Biochemist: The target is a DUF3783 domain-containing protein from Bacillota: MIPTVLLFNVDADKGRRIKALCVSLKLRARSVPVEDFPQSLDALLGLAPREENPQPVEPFPQEMLVMAGLSPHQMNQLLQGFRRKKIPPVQLKAVLTASNGSWNAAKLCQELSLEHQAMLRGERLHQEGTP

The starting binder is a 123-residue nanobody: DVQLVESGGGLVQPGGSLRLSCVASGFTISDSNMGWVRQAPGKGLEWVSDIWYDGIIYYADSVKGRFAISRDNAKNTLYLQMNRLKPEDTAVYYCARHSRYGVPGDPDQGHIAGQGTQVTVSS

Computed backbone of the complex, before any changes:
């Protein structure tokens, strides 16, 4: 598949900056409209057929970024590119896997958010330095 | 409750070696994505290395070929073997737990729960 970055709930200005970075790294980038949030990640990437009448999902407000088909080198280039170009990070980031490809965006966001909250609680308990 | 206890740091001359350990409790490291990050004085967190639950290993370019990450699942312990140490490696080293679906090499996603272990490389 073509290495692809999916963007959820990223505003137009930030999205343009991310897409320009992706072009420079020869990665495809796509902003996913809210009406497509009920589709599986695989369907959004053309790896499975789109559902005609998917189960509705509650829209979520969080920014989310999904990497699909990127090599480890490409992932590192993308993360370094955010820092080099001073693009604000997208807090919820994930890699497409065989296990999450059938999930819709709302399910993925829920799973990432639960893990993120658990990790924040641990950081507070140990009084660690700056993230 | 999750704990990560780092040890094995110290003062070493350039070219020397150290082996860091991170003992985990409250979860099973073999079911987790684990890694090492470091923080030099006055700097932000820098990613060092990750070992994913499926055994795939990643290194930052600055340490590739000099450092080796490993784990002992029976002891629930993560290791970082550091060879040919340079003054630039001076930092507090933390082990980190990552999301199962997270992105390798992103220090902002890593969960740091320990106090870290100081590594000082100086002649």
């Amino acid at each position: 598949m073509i290495p692809t970055v999916l963007l959820f709930n990223v505003d137009a200005d930030k999205g343009r900056r991310i897409k320009a970075l992706c072009v420079s790294l020869k990665l495809r980038a796509r902003s996913v409209p809210v009406e497509d949030f009920p589709q599986s990640l695989d369907a959004l990437l053309g790896l499975a057929p789109r559902e005609e009448n998917p189960q509705p999902v509650e829209p979520f407000p969080q920014e989310m970024l999904v990497m699909a088909g990127l090599s480890p080198h490409q992932m590192n280039q993308l993360l370094q590119g955010f820092r080099r170009k001073k693009i604000p990070p997208v807090q919820l980031k994930a890699v497409l896997t065989a296990s999450n490809g059938s999930w819709n965006a709302a399910k993925l966001c829920q799973e990432l958010s639960l893990e993120h909250q658990a990790m924040l609680r641990g950081e507070r308990l140990h009084q660690e330095g700056t993230p | 409750d999750v704990q990560l206890v780092e040890s094995g740091g110290g003062l070493v001359q350039p070219g020397g070696s150290l082996r860091l350990s991170c003992v985990a409790s409250g979860f099973t490291i073999s079911d987790s994505n684990m890694g090492w990050v470091r923080q030099a004085p006055g700097k932000g967190l820098e990613w060092v290395s990750d070992i994913w639950y499926d055994g795939i290993i990643y290194y930052a370019d600055s340490v590739k070929g000099r450092f080796a990450i490993s784990r002992d699942n029976a002891k629930n312990t993560l290791y970082l073997q550091m060879n040919r140490l340079k003054p630039e490696d001076t930092a507090v080293y933390y082990c980190a737990r990552h999301s199962r679906y997270g992105v390798p090499g992103d220090p902002d996603q890593g969960h740091i729960a320990g106090q870290g272990t100081q590594v000082t490389v100086s002649s």

How does it sit on the target?

Structural biologist: It has no reliable placement. All structures and binding outcomes here are computed predictions, not experimental measurements. Numbering runs sequentially along each chain, without an antibody scheme.

Biochemist: Is D108E, in the binder's CDR3 loop, likely to gain or lose affinity?

Structural biologist: Asp108 has no dependable contacts, and predicted affinity probably holds. The longer acid leaves the placement unresolved, so the start remains the current lead.

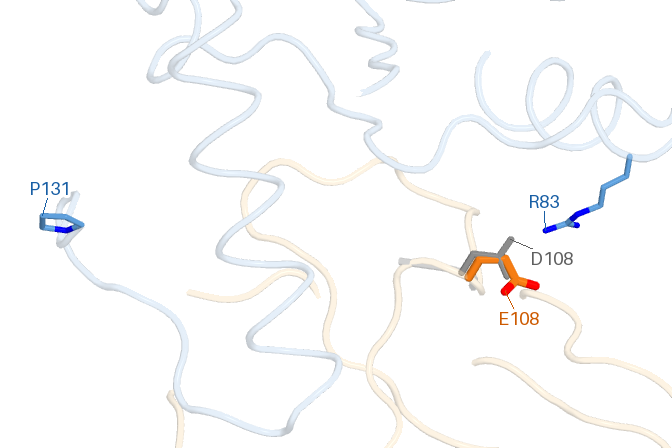
D108E is shown with target Arg83 and Pro131, with the old side chain gray, the new one orange and target residues blue. Here and below, any dashes link polar atoms that lie close in one sampled model; only those that persist from model to model count as bonds in the text.

Biochemist: What does R100A, earlier in that loop, do to binding strength?

Structural biologist: Arg100 has no assignable partner, and computed binding is essentially unaffected. Trimming its long, positive side chain to a methyl leaves the pose uncertain, and arginine stays.

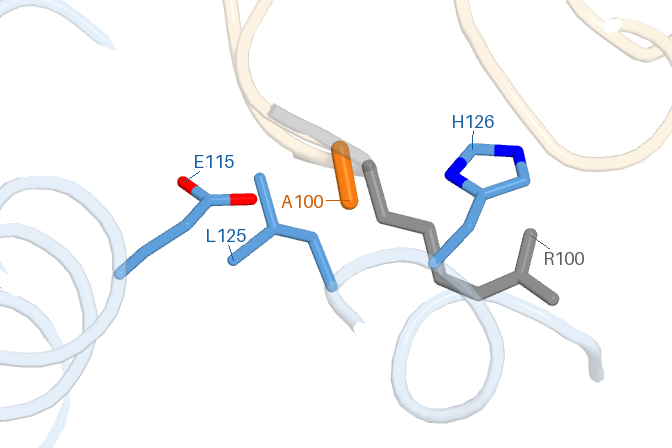
R100A is shown with target Glu115, Leu125 and His126.

Biochemist: Next door, S99R: stronger or weaker?

Structural biologist: Ser99's contacts are unknown, and predicted binding is about equal. Arg99 rests against target Glu115 and His116 and hydrogen-bonds to the histidine. These contacts don't explain the lack of gain, and the mutation is not kept.

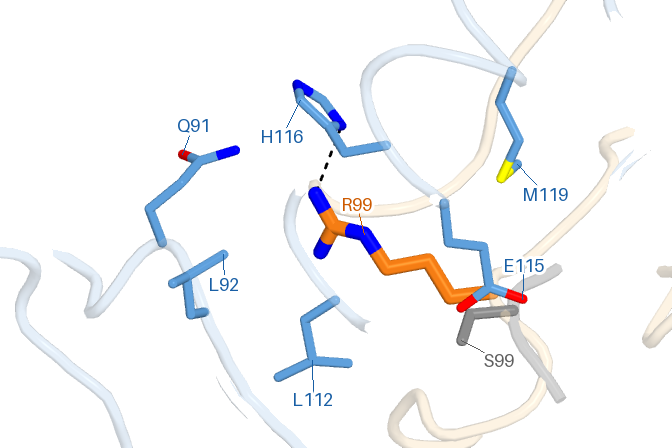
S99R is shown with target Leu112, Glu115, His116 and Met119.

Biochemist: Would you expect P107D to bind less well than the current lead?

Structural biologist: Pro107 has no established contacts, but yes, weaker binding is expected. Asp107 cannot be placed either. Losing proline's rigid ring may loosen the loop, though no contacts confirm that.

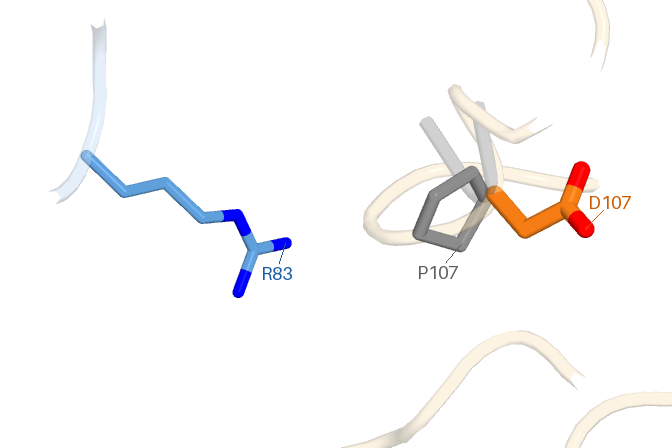
P107D is shown with target Arg83.

Biochemist: Does D106E raise, lower or preserve binding?

Structural biologist: Asp106's partners are unresolved, and the mutation lowers predicted binding. Glutamate keeps the charge and adds a methylene, so length may matter, but this mutant offers no trustworthy pose to check.

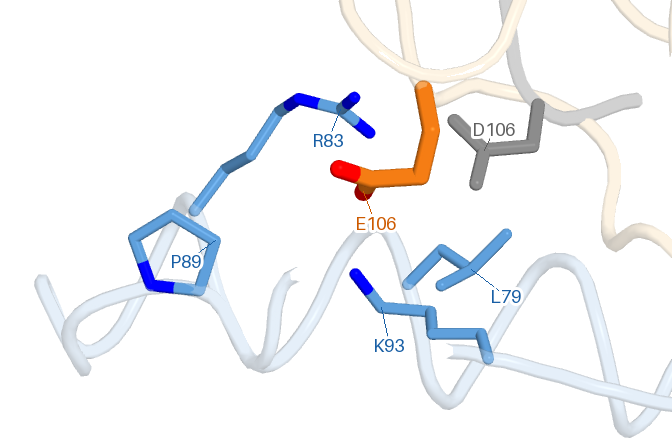
D106E is shown with target Leu79, Arg83, Pro89 and Lys93.

Biochemist: Is H111M, near the end of CDR3, likely to gain or lose affinity?

Structural biologist: His111 has no reliable contacts, and the mutant is predicted to gain affinity. The binder now takes a defined position, with a backbone-to-backbone hydrogen bond between Met111 and target Glu123. Histidine has the same backbone, so the flexible methionine presumably helps indirectly, by letting this stretch settle. This becomes the current lead.

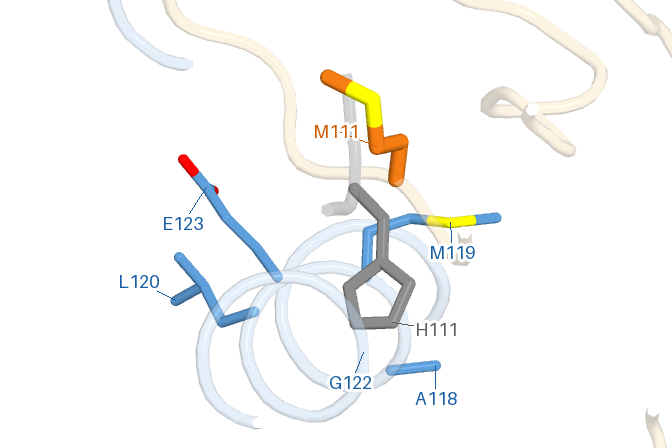
H111M is shown with target Met119, Gly122 and Glu123.

Biochemist: With that carried forward, what is the impact of Y101N?

Structural biologist: Tyr101 lies against target Trp103 and Glu111, and its backbone pairs with that of target Val95. With asparagine, predicted binding strength increases. Asn101 keeps that pairing, packs against target Trp103 and Leu108, and hydrogen-bonds to target Asn100 and Glu115, with its backbone also bonding to Glu115. A compact amide seems to satisfy this partly polar site better than a large ring. The current lead now carries both mutations.

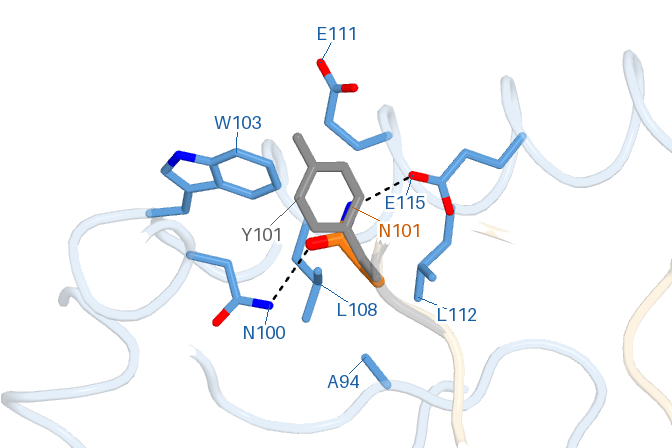
Y101N is shown with target Asn100, Trp103, Leu108, Glu111 and Glu115.

Biochemist: And D108E on this background: stronger or weaker?

Structural biologist: Here Asp108 touches target Pro89, makes a backbone hydrogen bond to Gln91 and forms a salt bridge with Lys93. The mutant is predicted to bind about equally. Glu108 retains only the Pro89 contact, and binder Tyr53 loses its hydrogen bond to target Ser99. The contacts don't explain why those losses cost so little. Aspartate stays.

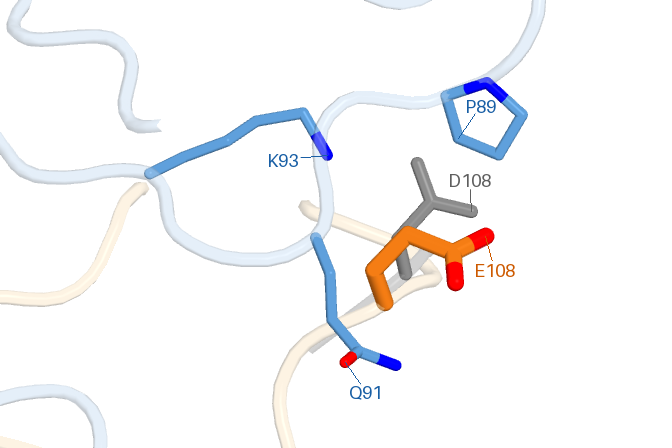
D108E is shown with target Pro89, Gln91 and Lys93.

Biochemist: Would you anticipate D106P binding less well than the current lead?

Structural biologist: Asp106 sits against target Leu79 and Lys93, forming a salt bridge with the lysine. Yes, far weaker binding is predicted, and the placement becomes uncertain. Proline removes the charge and restricts the backbone, and either could be responsible.

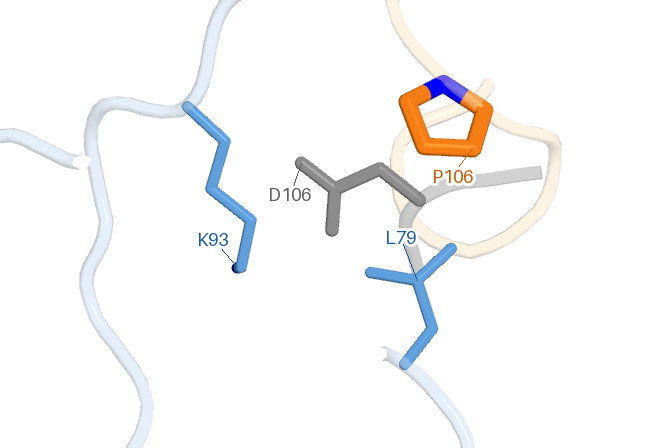
D106P is laid onto the earlier design's pose, with target Leu79 and Lys93.

Biochemist: Does P104V raise, lower or preserve binding?

Structural biologist: Pro104 leans on Met75 in a target helix. Valine lowers predicted binding sharply, leaving no dependable pose. Both residues are nonpolar, so proline's ring probably matters for shaping the loop.

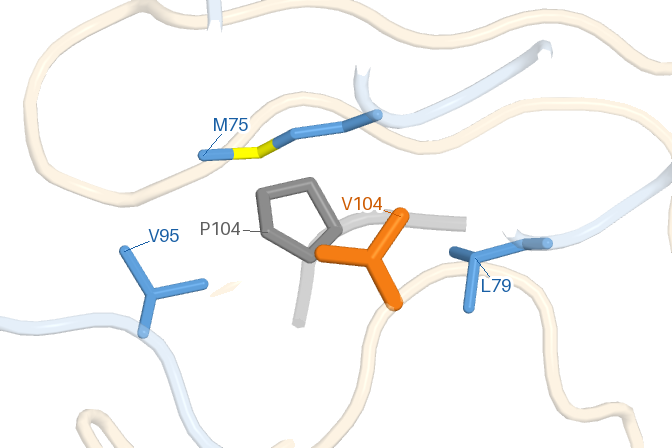
P104V is shown with target Met75, Leu79 and Val95.

Biochemist: Is G102I likely to gain or lose affinity?

Structural biologist: Gly102 only grazes target Lys93, Ala94, Val95 and Leu112. A large loss of affinity is predicted, and the binder no longer docks convincingly. There is probably no room for a branched side chain between the target's strand and helix.

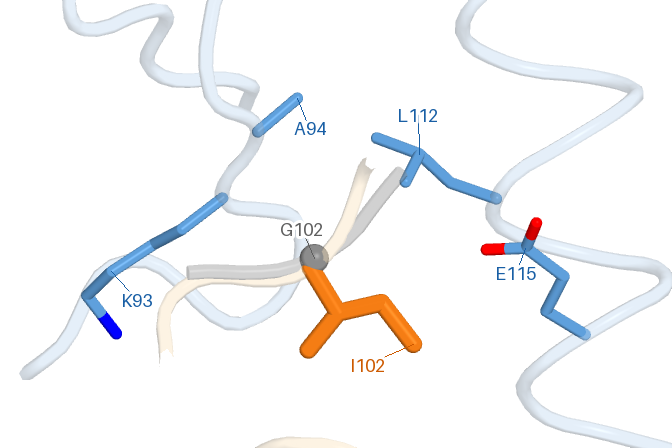
G102I is shown with target Lys93, Ala94, Leu112 and Glu115.

Biochemist: How does D106R affect binding strength?

Structural biologist: It replaces the aspartate that touches target Leu79 and pairs with Lys93. Computed binding decreases greatly, with no reliable pose. Arginine would bring a positive charge toward that lysine. Since proline and, on the starting design, glutamate also fare worse, the site appears to favor a short acid.

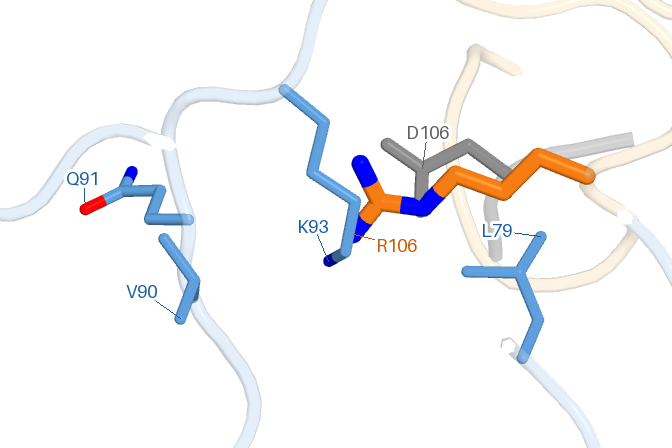
D106R is shown with target Leu79, Val90, Gln91 and Lys93.

Biochemist: Which word fits S99T, stronger or weaker?

Structural biologist: Ser99 touches Glu115 on a target helix, and the prediction is weaker. Thr99 touches the same residue, so the contacts give no explanation. Branching so close to the backbone might strain the loop.

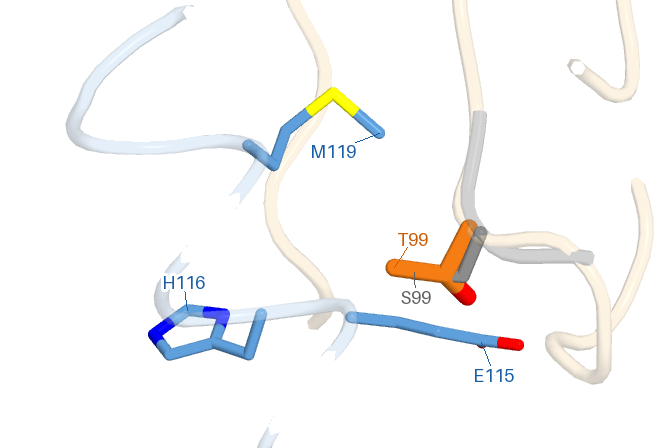
S99T is shown with target Glu115, His116 and Met119.

Biochemist: Would you expect D108W to bind less well than the current lead?

Structural biologist: Asp108 engages target Pro89, Gln91 and Lys93, and yes, weaker binding is expected. Trp108 gives up those contacts and merely brushes target Arg83. Binder Gln109 gains a hydrogen bond to the target's Lys93 backbone, while binder Tyr53 loses its bond to target Ser99. Glutamate is tolerated despite similar losses, so tryptophan's bulk or lack of charge is the likelier problem.

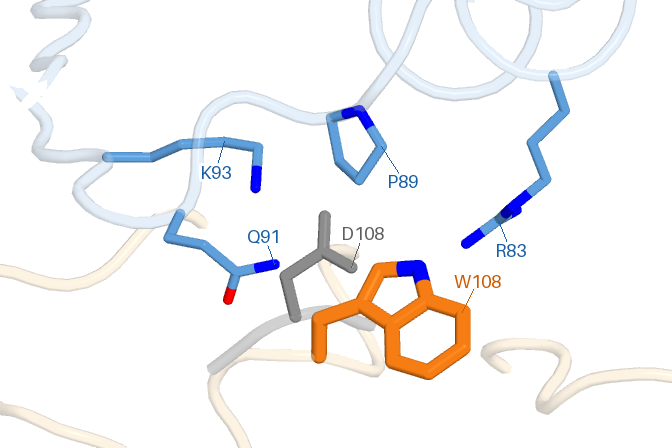
D108W is shown with target Arg83, Pro89, Gln91 and Lys93.

Biochemist: Does S99K raise, lower or preserve binding?

Structural biologist: Ser99 reaches only target Glu115, and lysine raises predicted binding greatly. Lys99 lies along target Glu115, His116 and Met119. The backbone bond with target Val95 passes from binder Asn101 to Gly102, while Asn101 gains packing with target Leu112, and binder Val103 with target Met75.

A long, unbranched, positive side chain plausibly suits this helix face, covering more than serine or threonine can beside the glutamate. Arginine brings no predicted gain on the starting design, which could reflect its broader tip or the absence of the other two mutations. S99K joins the current lead.

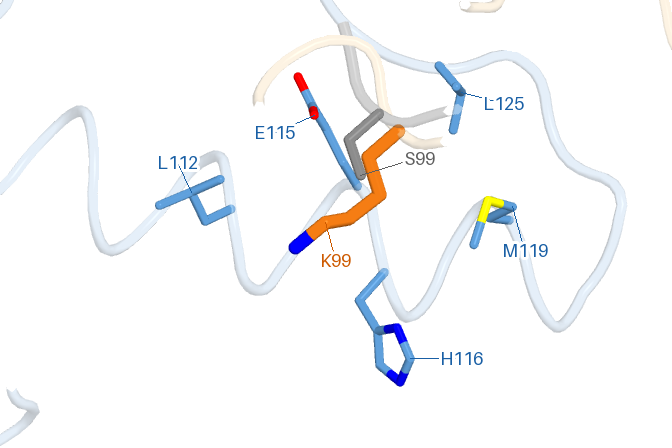
S99K is shown with target Leu112, Glu115, His116 and Met119.

Biochemist: Is G105Y likely to gain or lose affinity?

Structural biologist: Gly105 makes only glancing contact with target Leu79, and a large loss is predicted. Tyr105 packs against target Asn76 and Leu79, and binder Trp47 meets target Pro72. However, binder Asp61 loses its hydrogen bond to target His73, binder Asn101 leaves target Leu112, and the backbone bond with target Val95 slips from Gly102 back to Asn101. The ring seems to win local packing by disturbing the wider fit, and glycine stays.

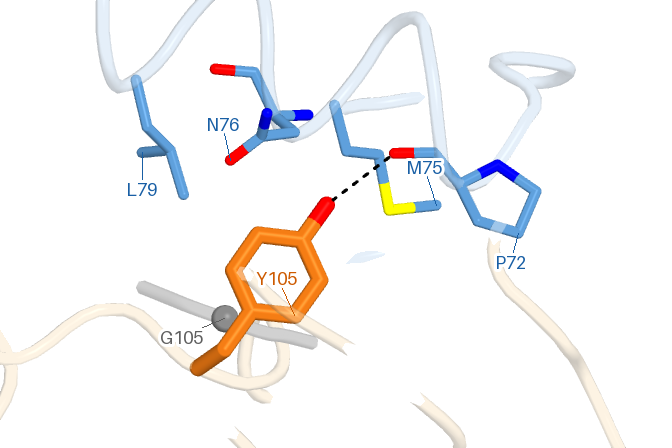
G105Y is shown with target Pro72, Met75, Asn76 and Leu79.

Biochemist: What is the impact of M111H, restoring the starting residue?

Structural biologist: Met111 now just skims target Met119. With histidine, predicted binding strength decreases greatly. His111 packs against that methionine, but the pose shifts. Binder Asn101 regains its backbone bond with target Val95, while binder Trp52 loses its packing there, and binder Tyr53 and Asp61 lose their hydrogen bonds to target Ser99 and His73, respectively. Methionine is favored in both directions, probably because it accommodates the binder's overall orientation.

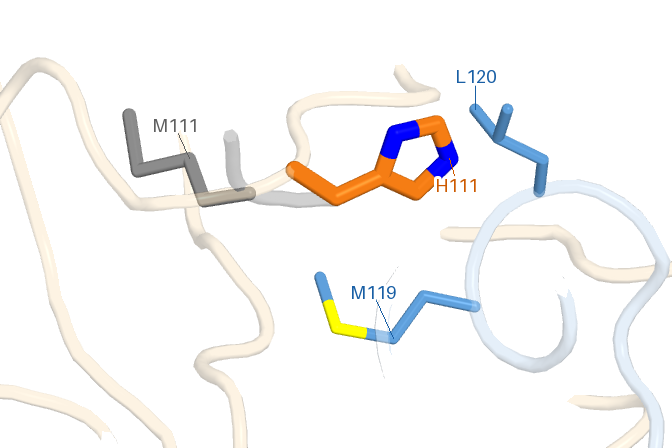
M111H is shown with target Met119 and Leu120.

Biochemist: Which design comes out best overall?

Structural biologist: The one carrying S99K, Y101N and H111M, which has a confidently modelled interface and is predicted to bind far better than the start: DVQLVESGGGLVQPGGSLRLSCVASGFTISDSNMGWVRQAPGKGLEWVSDIWYDGIIYYADSVKGRFAISRDNAKNTLYLQMNRLKPEDTAVYYCARHKRNGVPGDPDQGMIAGQGTQVTVSS

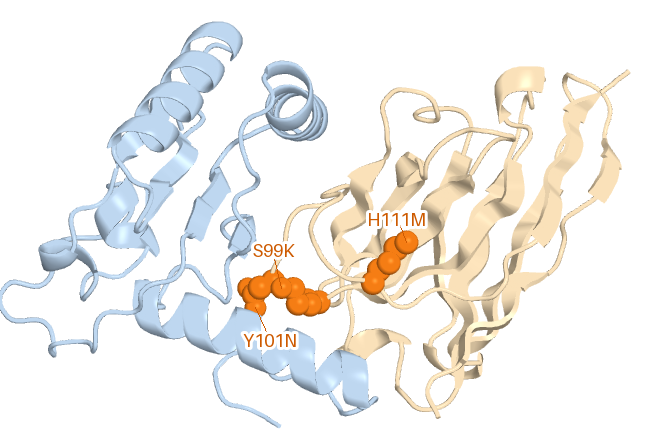
The final complex is shown with the target pale blue, the binder pale orange and the side chains that differ from the start as orange spheres.

Biochemist: So what does this target want from a binder?

Structural biologist: The predictions favor a CDR3 fitted closely against the target strand from Lys93 to Val95 and its neighboring helices. On the binder, that means a long, positive lysine at 99 along the helix bearing target Glu115, and a small amide at 101 linking target Asn100 and Glu115. Binder Gly102 pairs with the strand, while Val103 and Pro104 supply nonpolar packing against target Met75. A short acid at 106 meets target Lys93, either acid serves at 108, and methionine is preferred to histidine at 111.

Around that core, binder Trp52 and Tyr58 rest on target Val95 and Pro72, and binder Asp31, Tyr53 and Asp61 make polar contacts with target Arg124, Ser99 and His73, respectively, though no mutant tests these positions.

The predictions disfavor bulk at binder positions 102, 105 and 108, threonine at 99, and replacing Pro104 or Asp106. Pro107 also looks worth keeping, on evidence from the starting design alone. Extra contact at one residue is a poor trade when it unsettles the rest of the interface.